Scientist: How does an antibody grip a small, acidic protein whose helices mix carboxylates with exposed hydrophobic side chains? That is the problem posed by this acyl carrier protein from Eubacteriales.

The target sequence is MFEAIKRILVEDMQVKPEDVTLEAELVNDLGINSLELADLILMCEEKFGIEIKDEDIHKFITVGDVVTYLTEQGVSLDSIKD

The starting Fv is VH: EVQLVESGGGLVQPGRSLKLSCLASGSTSSDKLMKWIRQAPGKGLEWVASIRNRRDRAYYADTVKGRFTISRDNARNTLYLQMTSLRSEDTALYYCAAYEILENRELREFWGPGTVVTVSS VL: EIVLTQSPTTMAASPGEKVTLNCLASSSVIDLTWYQQKSGASPKLWIYGTSTLASGVPNRFSGSGSGTSYSLAISSMEAEDVATYYCLHSQFLFPGTFGAGTKLELK

Here is the predicted structure of the unmutated complex.
């Protein structure tokens, strides 16, 4: 899961690979603004085939928070299209 | 370049309905947030409604909740605002807006010229 | 709901003066967006992510702030900067709320 999120951040959002850690804050450490964060949510919904509830968005402070949320939603890496 | 053109405005009596359309042309980030913003004559901007393309999840200002419905038709590249139970305070110029984030992380936002809705008895 | 309070409501500045427009949020927000609207025109995206200038915006403009307090500054007023400036937030990422605007005029 971490590597899938890292790929989105690096390839689709132009975040430096060396900055992506589980502890990195999306806004404060990776420099993702509010509109880019909305795009990240939309990309995650599309790529993982899930719906991210609006009340859960406040939980997305770090990369690790995103990984934990998607893991709790039961997202399978084997079902993610190449 | 993305261009947005609103239509469907007009003069209507209180309690009536109107449906606004916003036609998008050119390349667009249709998976992103699209929205309706209104501006009453001589007043500031007021957000009305937004929609995510995926699953058509919609968000509304409290002033229009229960009366307005935002939707989109991706095949026709058109955003809609169905307005019912119109009131005089809904009188405004209604803008359609959309944004895209380019590969260099540059944000670009596109606005139409607006369509006028006048609610008067 | 987060309320944005812009101050002053109207400001006049002479050419070359420094201008600062304020936007105060009722509770903390992630960042702030600014729009410029000239009379008779659609709004234009001006500053996003608190401090990033939109394409075509002159370098005399800057944005700053964090938490609840944000500002747009013009280092040297020019006649073309006459407009109304609106702030917008994206708390919870999708409902947007505008401030009431600051009308900037030439003195």
């Amino acid at each position: 899961m971490f590597e899938a999120i890292k790929r989105i951040l690096v390839e689709d959002m132009q975040v430096k690979p060396e900055d992506v850690t589980l502890e990195a804050e999306l806004v404060n450490d990776l420099g993702i603004n509010s509109l880019e964060l909305a795009d990240l949510i939309l990309m995650c919904e599309e790529k993982f085939g899930i719906e991210i509830k609006d009340e859960d968005i406040h939980k997305f402070i770090t990369v690790g928070d995103v990984v934990t949320y998607l893991t709790e939603q039961g997202v399978s890496l084997d079902s993610i299209k190449d | 370049e993305v261009q947005l053109v609103e239509s469907g405005g007009g003069l209507v009596q209180p309690g009536r309905s109107l449906k606004l359309s916003c036609l998008a042309s050119g390349s667009t980030s249709s998976d992103k947030l699209m929205k309706w913003i209104r501006q009453a004559p001589g007043k500031g901007l007021e957000w009305v409604a937004s929609i995510r393309n995926r699953r058509d999840r919609a968000y509304y200002a409290d002033t229009v909740k229960g009366r307005f419905t935002i939707s989109r038709d991706n095949a026709r590249n058109t955003l809609y605002l169905q307005m019912t139970s119109l009131r005089s305070e809904d009188t405004a110029l209604y803008y359609c807006a959309a944004y895209e984030i380019l590969e260099n992380r540059e944000l670009r936002e596109f606005w139409g010229p607006g369509t006028v809705v006048t609610v008067s008895s | 709901e987060i309320v944005l309070t812009q101050s002053p409501t109207t400001m006049a500045a002479s050419p070359g003066e420094k201008v600062t427009l304020n936007c105060l949020a009722s509770s903390s927000v992630i960042d702030l967006t600014w729009y410029q609207q000239k009379s008779g025109a659609s709004p234009k995206l001006w500053i996003y992510g608190t401090s990033t200038l939109a394409s075509g915006v002159p370098n005399r403009f800057s944005g700053s702030g964090s938490g609840t307090s944000y500002s747009l500054a013009i280092s040297s007023m020019e006649a073309e900067d006459v407009a109304t400036y609106y702030c917008l937030h994206s708390q919870f990422l999708f409902p947007g709320t505008f401030g009431a605007g600051t009308k900037l005029e030439l003195k």

Colleague: It has to suit both chemistries at once. All structures and binding effects here are computed, not measured. Numbering runs sequentially along each chain, and binder residues are marked VH or VL.

Scientist: Take VH Y99M/I101F/R105Y with VL G49N. VH Y99 rests on target L35, and VH I101 on E36 and D39. VH R105 touches Q14, hydrogen-bonds to the G31 backbone and pairs with E36, while VL G49 grazes N33. What happens?

Colleague: The design ranks far lower and cannot be placed reliably on the target. Losing the arginine's polar bonds may matter, but the edits are not separable. The start remains the reference, our best so far.

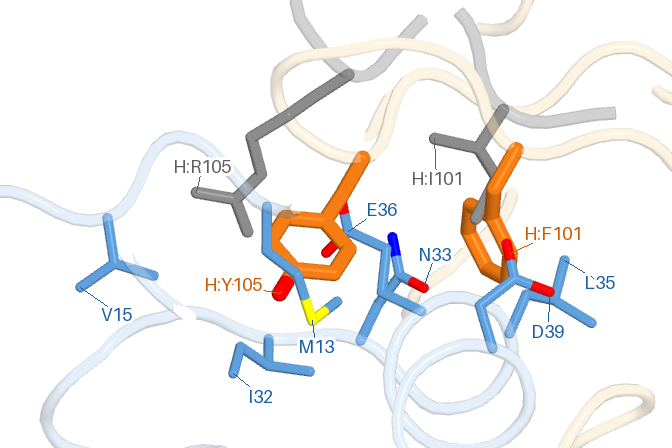
VH R105Y/I101F, laid onto the earlier pose near target L35, E36 and D39, with old side chains gray, new ones orange and target residues blue. Here and below, any dashes link polar atoms that lie close in one sampled model; a bond that most other predictions lack is treated as absent in the text.

Scientist: What about VH R54E/E103R? The arginine lies against target E46, and the glutamate brushes Q14.

Colleague: The pair is predicted to be tolerated, with no gain, and is not kept. VH E54 still meets E46 despite their like charges, and VH R103 only brushes Q14. VH R57 loses its bonds to target I52 and D54, while VL F94 gains contact with D54, perhaps compensating.

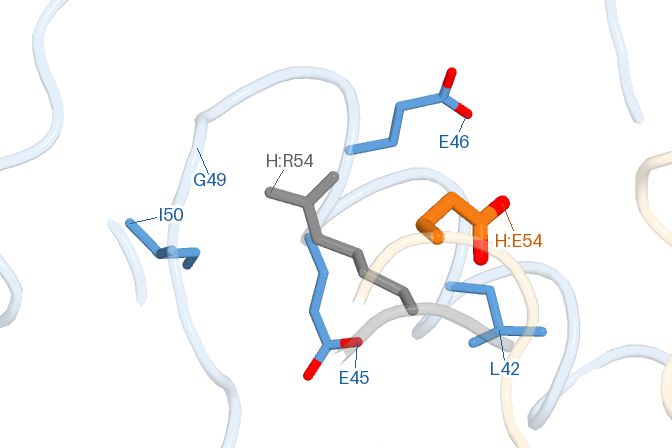
VH R54E beside target L42, E45 and E46.

Scientist: And VH Y99R/R105Q, replacing the ring on target L35 and the arginine that reaches Q14, G31 and E36?

Colleague: That is predicted to be severely damaging, and no dependable pose emerges. Glutamine cannot form the E36 salt bridge, and arginine plausibly suits the leucine poorly. Either could be responsible.

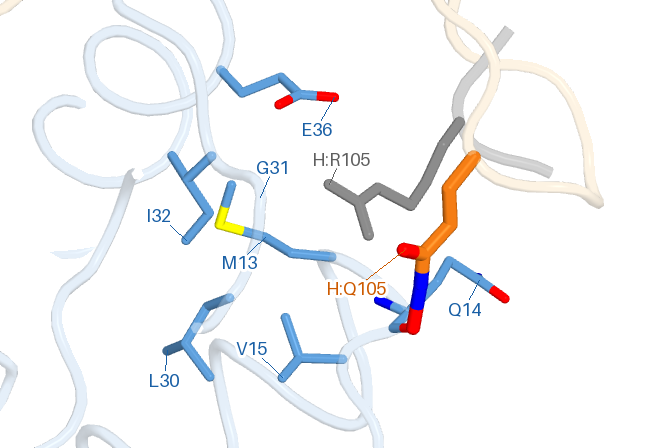
VH R105Q near target Q14, G31 and E36.

Scientist: How does VL S90D fare? The serine only skims target S34 and L35.

Colleague: It ranks about level, so the reference stands. The aspartate settles against L35, while VL I30 loses contact with S34, possibly an even trade.

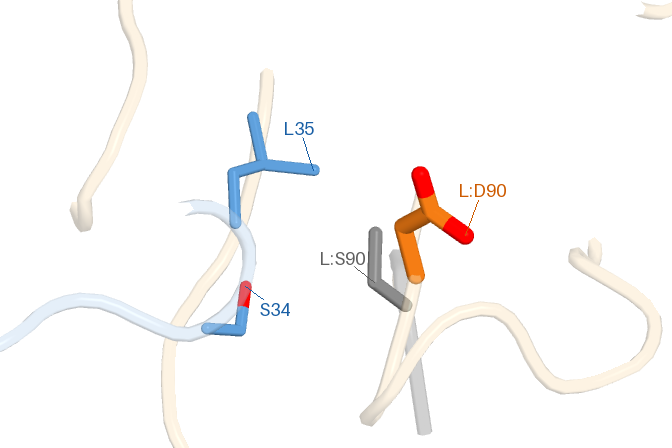
VL S90D beside target S34 and L35.

Scientist: Consider VH D31V/R55N. The aspartate sits near target E46, and the arginine has no stable partner.

Colleague: The modelled interaction gets stronger, making this the reference. VH V31 has no lasting contact, and VH N55 just reaches target L42. VH R54 gains contact with L42, and VL L93 with I41. Relief of charge repulsion is a reasonable explanation, though neither edit is isolated.

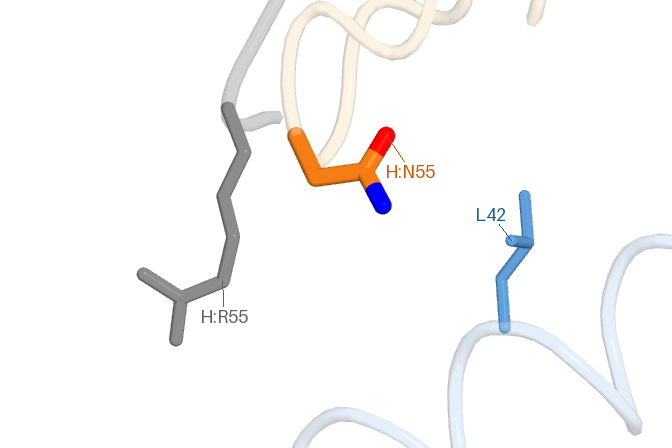
VH R55N near target L42, with the old binder laid onto the new pose.

Scientist: What of VH I101Y with VL F94P? In this reference, the isoleucine leans on target E36 and the phenylalanine on D54.

Colleague: The design ranks lower. The tyrosine hydrogen-bonds to target N33 and touches L35 and E36, and the proline keeps D54, but VH K32 loses its contact with D39. The added bulk or the stiffer loop may cost more than the new contacts return.

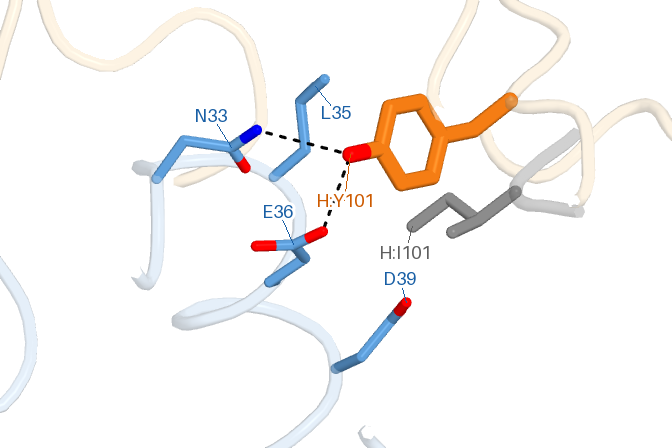
VH I101Y among target N33, L35, E36 and D39.

Scientist: Try VH R52Y/R54K with VL D31T/F92L. VH R52 pairs with target D39 and touches L42, while VH R54 lies along L42 and M43 and pairs with E46. VL D31 hydrogen-bonds to the side chain and backbone of S34, and VL F92 covers A38.

Colleague: The modelled interaction gets much weaker, leaving no trustworthy pose. Disturbing several polar anchors together may be too much, but no single edit can be blamed.

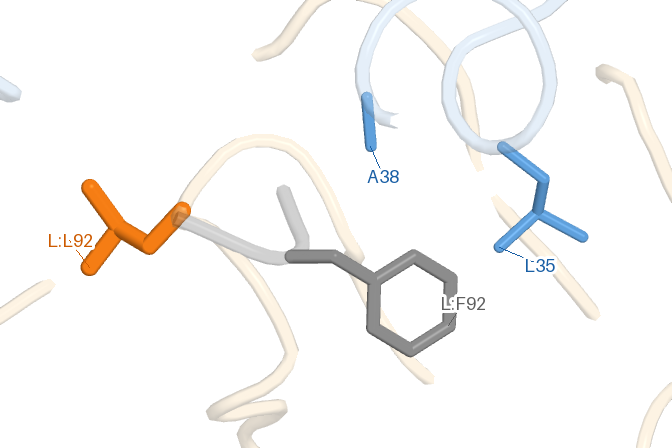
VL F92L near target L35 and A38, laid onto the earlier pose.

Scientist: And VH L107I alone, where the leucine sits against target L35?

Colleague: It is predicted to be advantageous and joins the reference. Isoleucine touches the same L35, so the contacts don't explain the gain. Branching closer to the backbone may improve the fit.

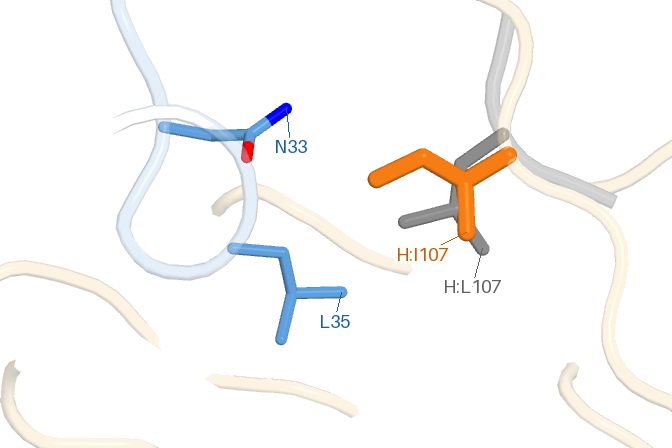
VH L107I beside target N33 and L35.

Scientist: Take VH Y99R/I101M/R105G with VL L93M. VH Y99 meets target L35, VH I101 meets E36, and VH R105 holds Q14, G31 and E36. VL L93 nestles among A38, I41, L42 and I57.

Colleague: This ranks far below the reference, with its placement unresolved. Glycine removes the whole arginine side chain, a likely cost. Still, every design replacing VH R105 so far also replaces VH Y99, so their effects are entangled.

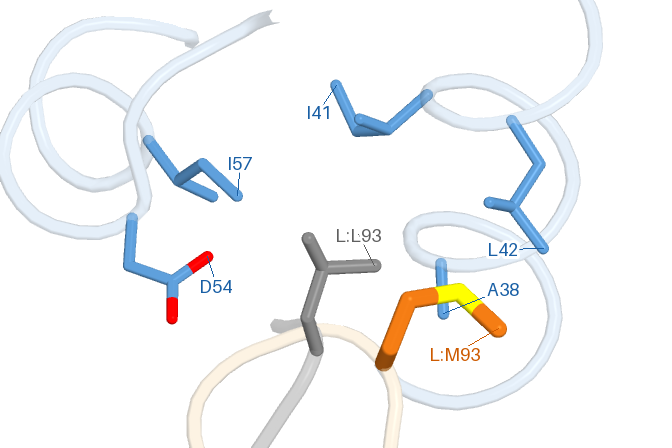
VL L93M near target A38, I41, L42 and I57.

Scientist: What does VH R52Y/E103P do? Here the arginine only rests on target L42, and the glutamate grazes Q14.

Colleague: It ranks higher and becomes the reference. The tyrosine spans A38 and L42, while the proline still grazes Q14. VH N55 gains a hydrogen bond to target E45, and VH Y59 one to D54. A ring plausibly suits this hydrophobic patch, though proline may also help by stiffening its loop.

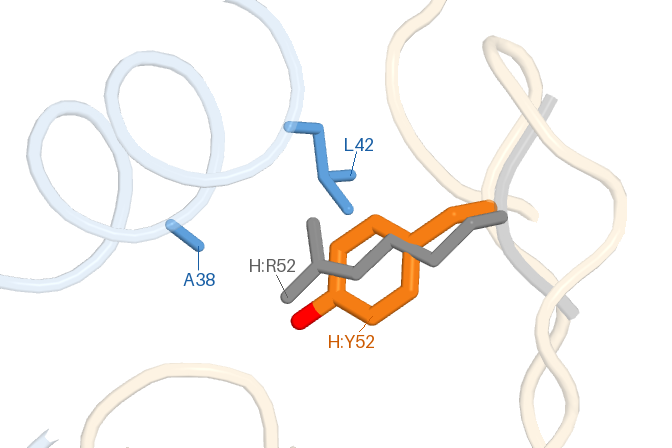
VH R52Y beside target A38 and L42.

Scientist: Consider VH Y99S with VL S90D/F92L/L93G. VH Y99 touches target L35, and VL S90 skims S34 and L35. VL F92 contacts L37, I41, I57 and H58, and VL L93 covers A38, I41, L42 and I57.

Colleague: The modelled interaction strengthens, and all these edits carry forward. VL L92 takes over the patch that VL L93 covered. VH S99, VL D90 and VL G93 hardly reach the target, but VH L33 and I101 now meet L35, and VH R57 bonds to the I52 backbone. Smaller side chains may let their neighbours fit better, though the credit belongs to the set.

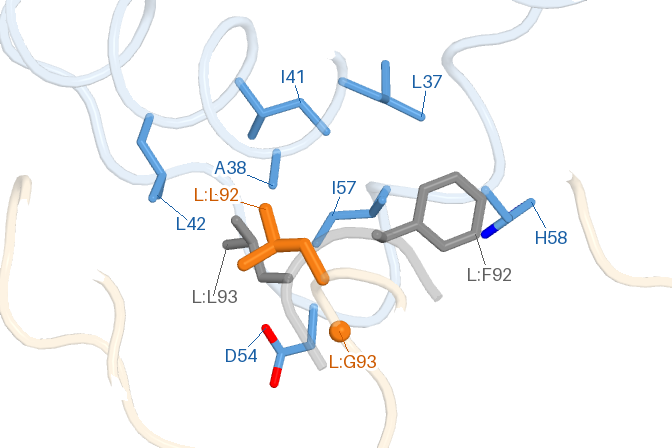
VL F92L/L93G near target A38, I41, L42 and I57.

Scientist: How about VH Y52F/Y59G with VL D31L/D90L? VH Y52 covers target A38 and L42, and VH Y59 hydrogen-bonds to D54. VL D31 hydrogen-bonds to S34, which VL D90 merely brushes.

Colleague: The combination is predicted to be heavily damaging. VH F52 keeps its contacts and VL L90 still brushes S34, but VH G59 loses D54, and VL L31 lies on V27 and N33 instead of bonding to S34. The VH N55 bond to E45 also goes. Those lost hydrogen bonds are the likely cost.

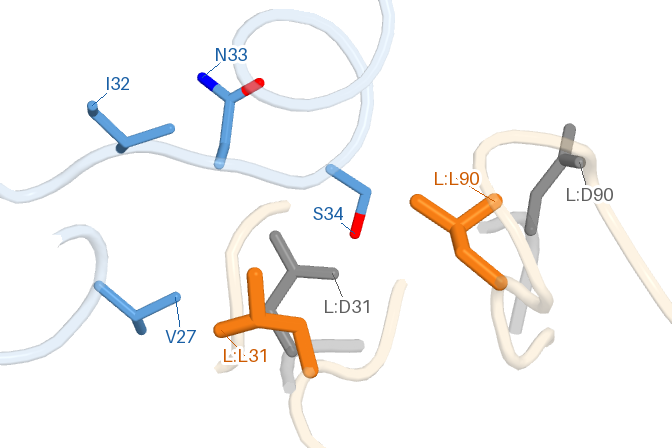
VL D31L/D90L near target V27, N33 and S34.

Scientist: And VH N55R/S99W/I101W with VL L92W? VH N55 bonds to target E45, VH S99 skims L35, VH I101 touches L35 and E36, and VL L92 covers A38, I41, L42 and I57.

Colleague: It ranks much lower. The arginine pairs with E45, and the tryptophans keep or extend the old contacts. However, VH K32 loses D39, VH L33 loses L35, and VH R57 loses its I52 bond. The large rings may displace their neighbours.

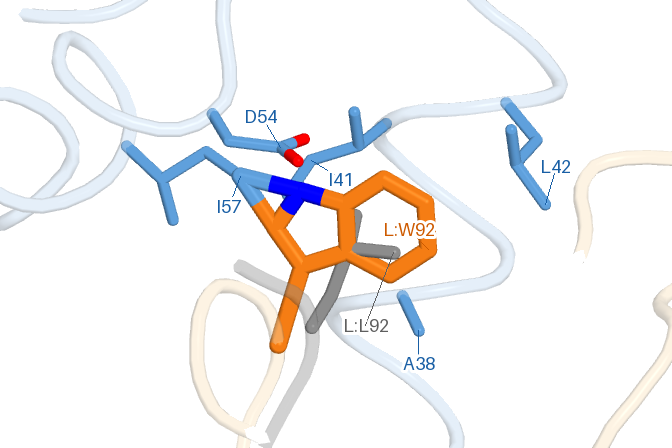
VL L92W among target A38, I41, L42 and I57.

Scientist: What happens with VH N55G, at the asparagine that bonds to target E45?

Colleague: The ranking hardly moves, and the asparagine stays. Glycine makes no lasting contact, while VH K32 picks up target L35 and VH R57 picks up L42. That hydrogen bond appears dispensable.

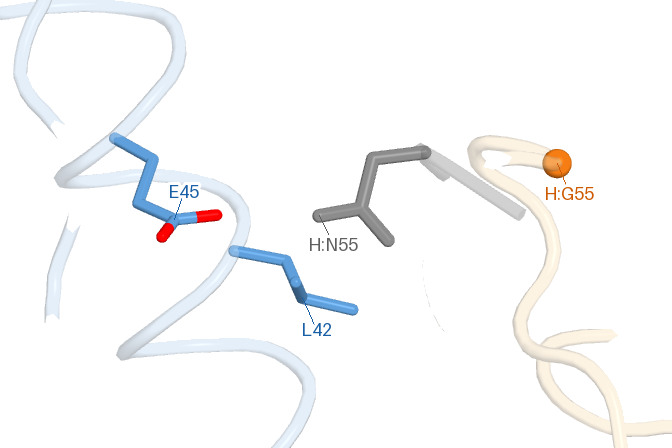
VH N55G near target L42 and E45.

Scientist: And VH L102A, where the leucine has no stable partner on the target?

Colleague: It is predicted to be tolerated, without benefit, so the reference is unchanged. Alanine has no partner either, suggesting a peripheral position, although VH K32 gains contact with target L35 and VH I107 with N33.

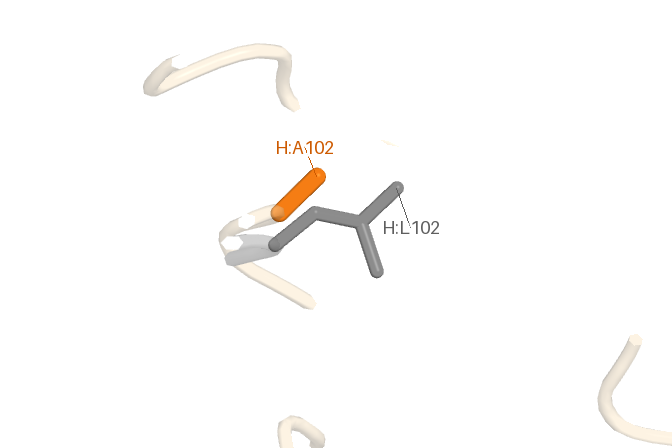
VH L102A, with no target residue close enough to be drawn.

Scientist: Which design comes out best overall?

Colleague: The one carrying VH D31V/R52Y/R55N/Y99S/E103P/L107I and VL S90D/F92L/L93G. It ranks far higher than the start, with a confidently predicted interface.

Its sequence is VH: EVQLVESGGGLVQPGRSLKLSCLASGSTSSVKLMKWIRQAPGKGLEWVASIYNRNDRAYYADTVKGRFTISRDNARNTLYLQMTSLRSEDTALYYCAASEILPNREIREFWGPGTVVTVSS VL: EIVLTQSPTTMAASPGEKVTLNCLASSSVIDLTWYQQKSGASPKLWIYGTSTLASGVPNRFSGSGSGTSYSLAISSMEAEDVATYYCLHDQLGFPGTFGAGTKLELK

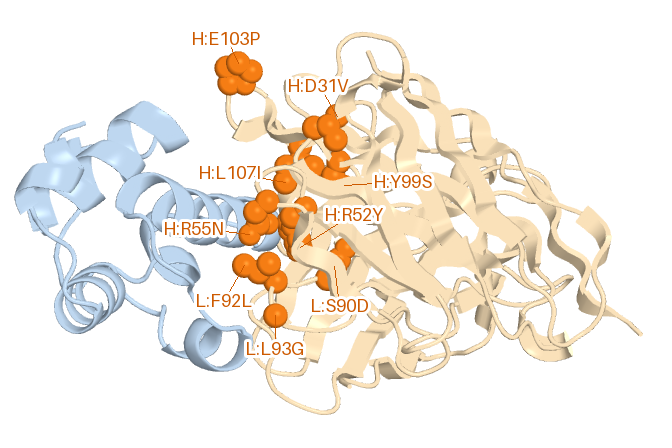
The whole final complex, with the target pale blue, the binder pale orange and side chains that differ from the start as orange spheres.

Scientist: So what does this target want from a binder?

Colleague: The predictions favor well-fitted hydrophobic contacts bordered by polar partners. Target L35 takes aliphatic side chains at VH L33, I101 and I107. The patch of A38, I41, L42 and I57 suits VL L92, with glycine next door and the VH Y52 ring over A38 and L42.

Around these, positive side chains meet the target's acids: VH K32 at D39, VH R105 at E36, VH R57 at E45 and D54, and VH R54 at D39 and E46, although that last arginine seems replaceable in the starting design. VH Y59 hydrogen-bonds to D54, and VL D31 to S34.

The predictions argue against crowding the hydrophobic patches with tryptophans or stripping away VH R105 or VL D31, though that evidence comes from combined edits. Extra contacts alone do not ensure stronger predicted binding.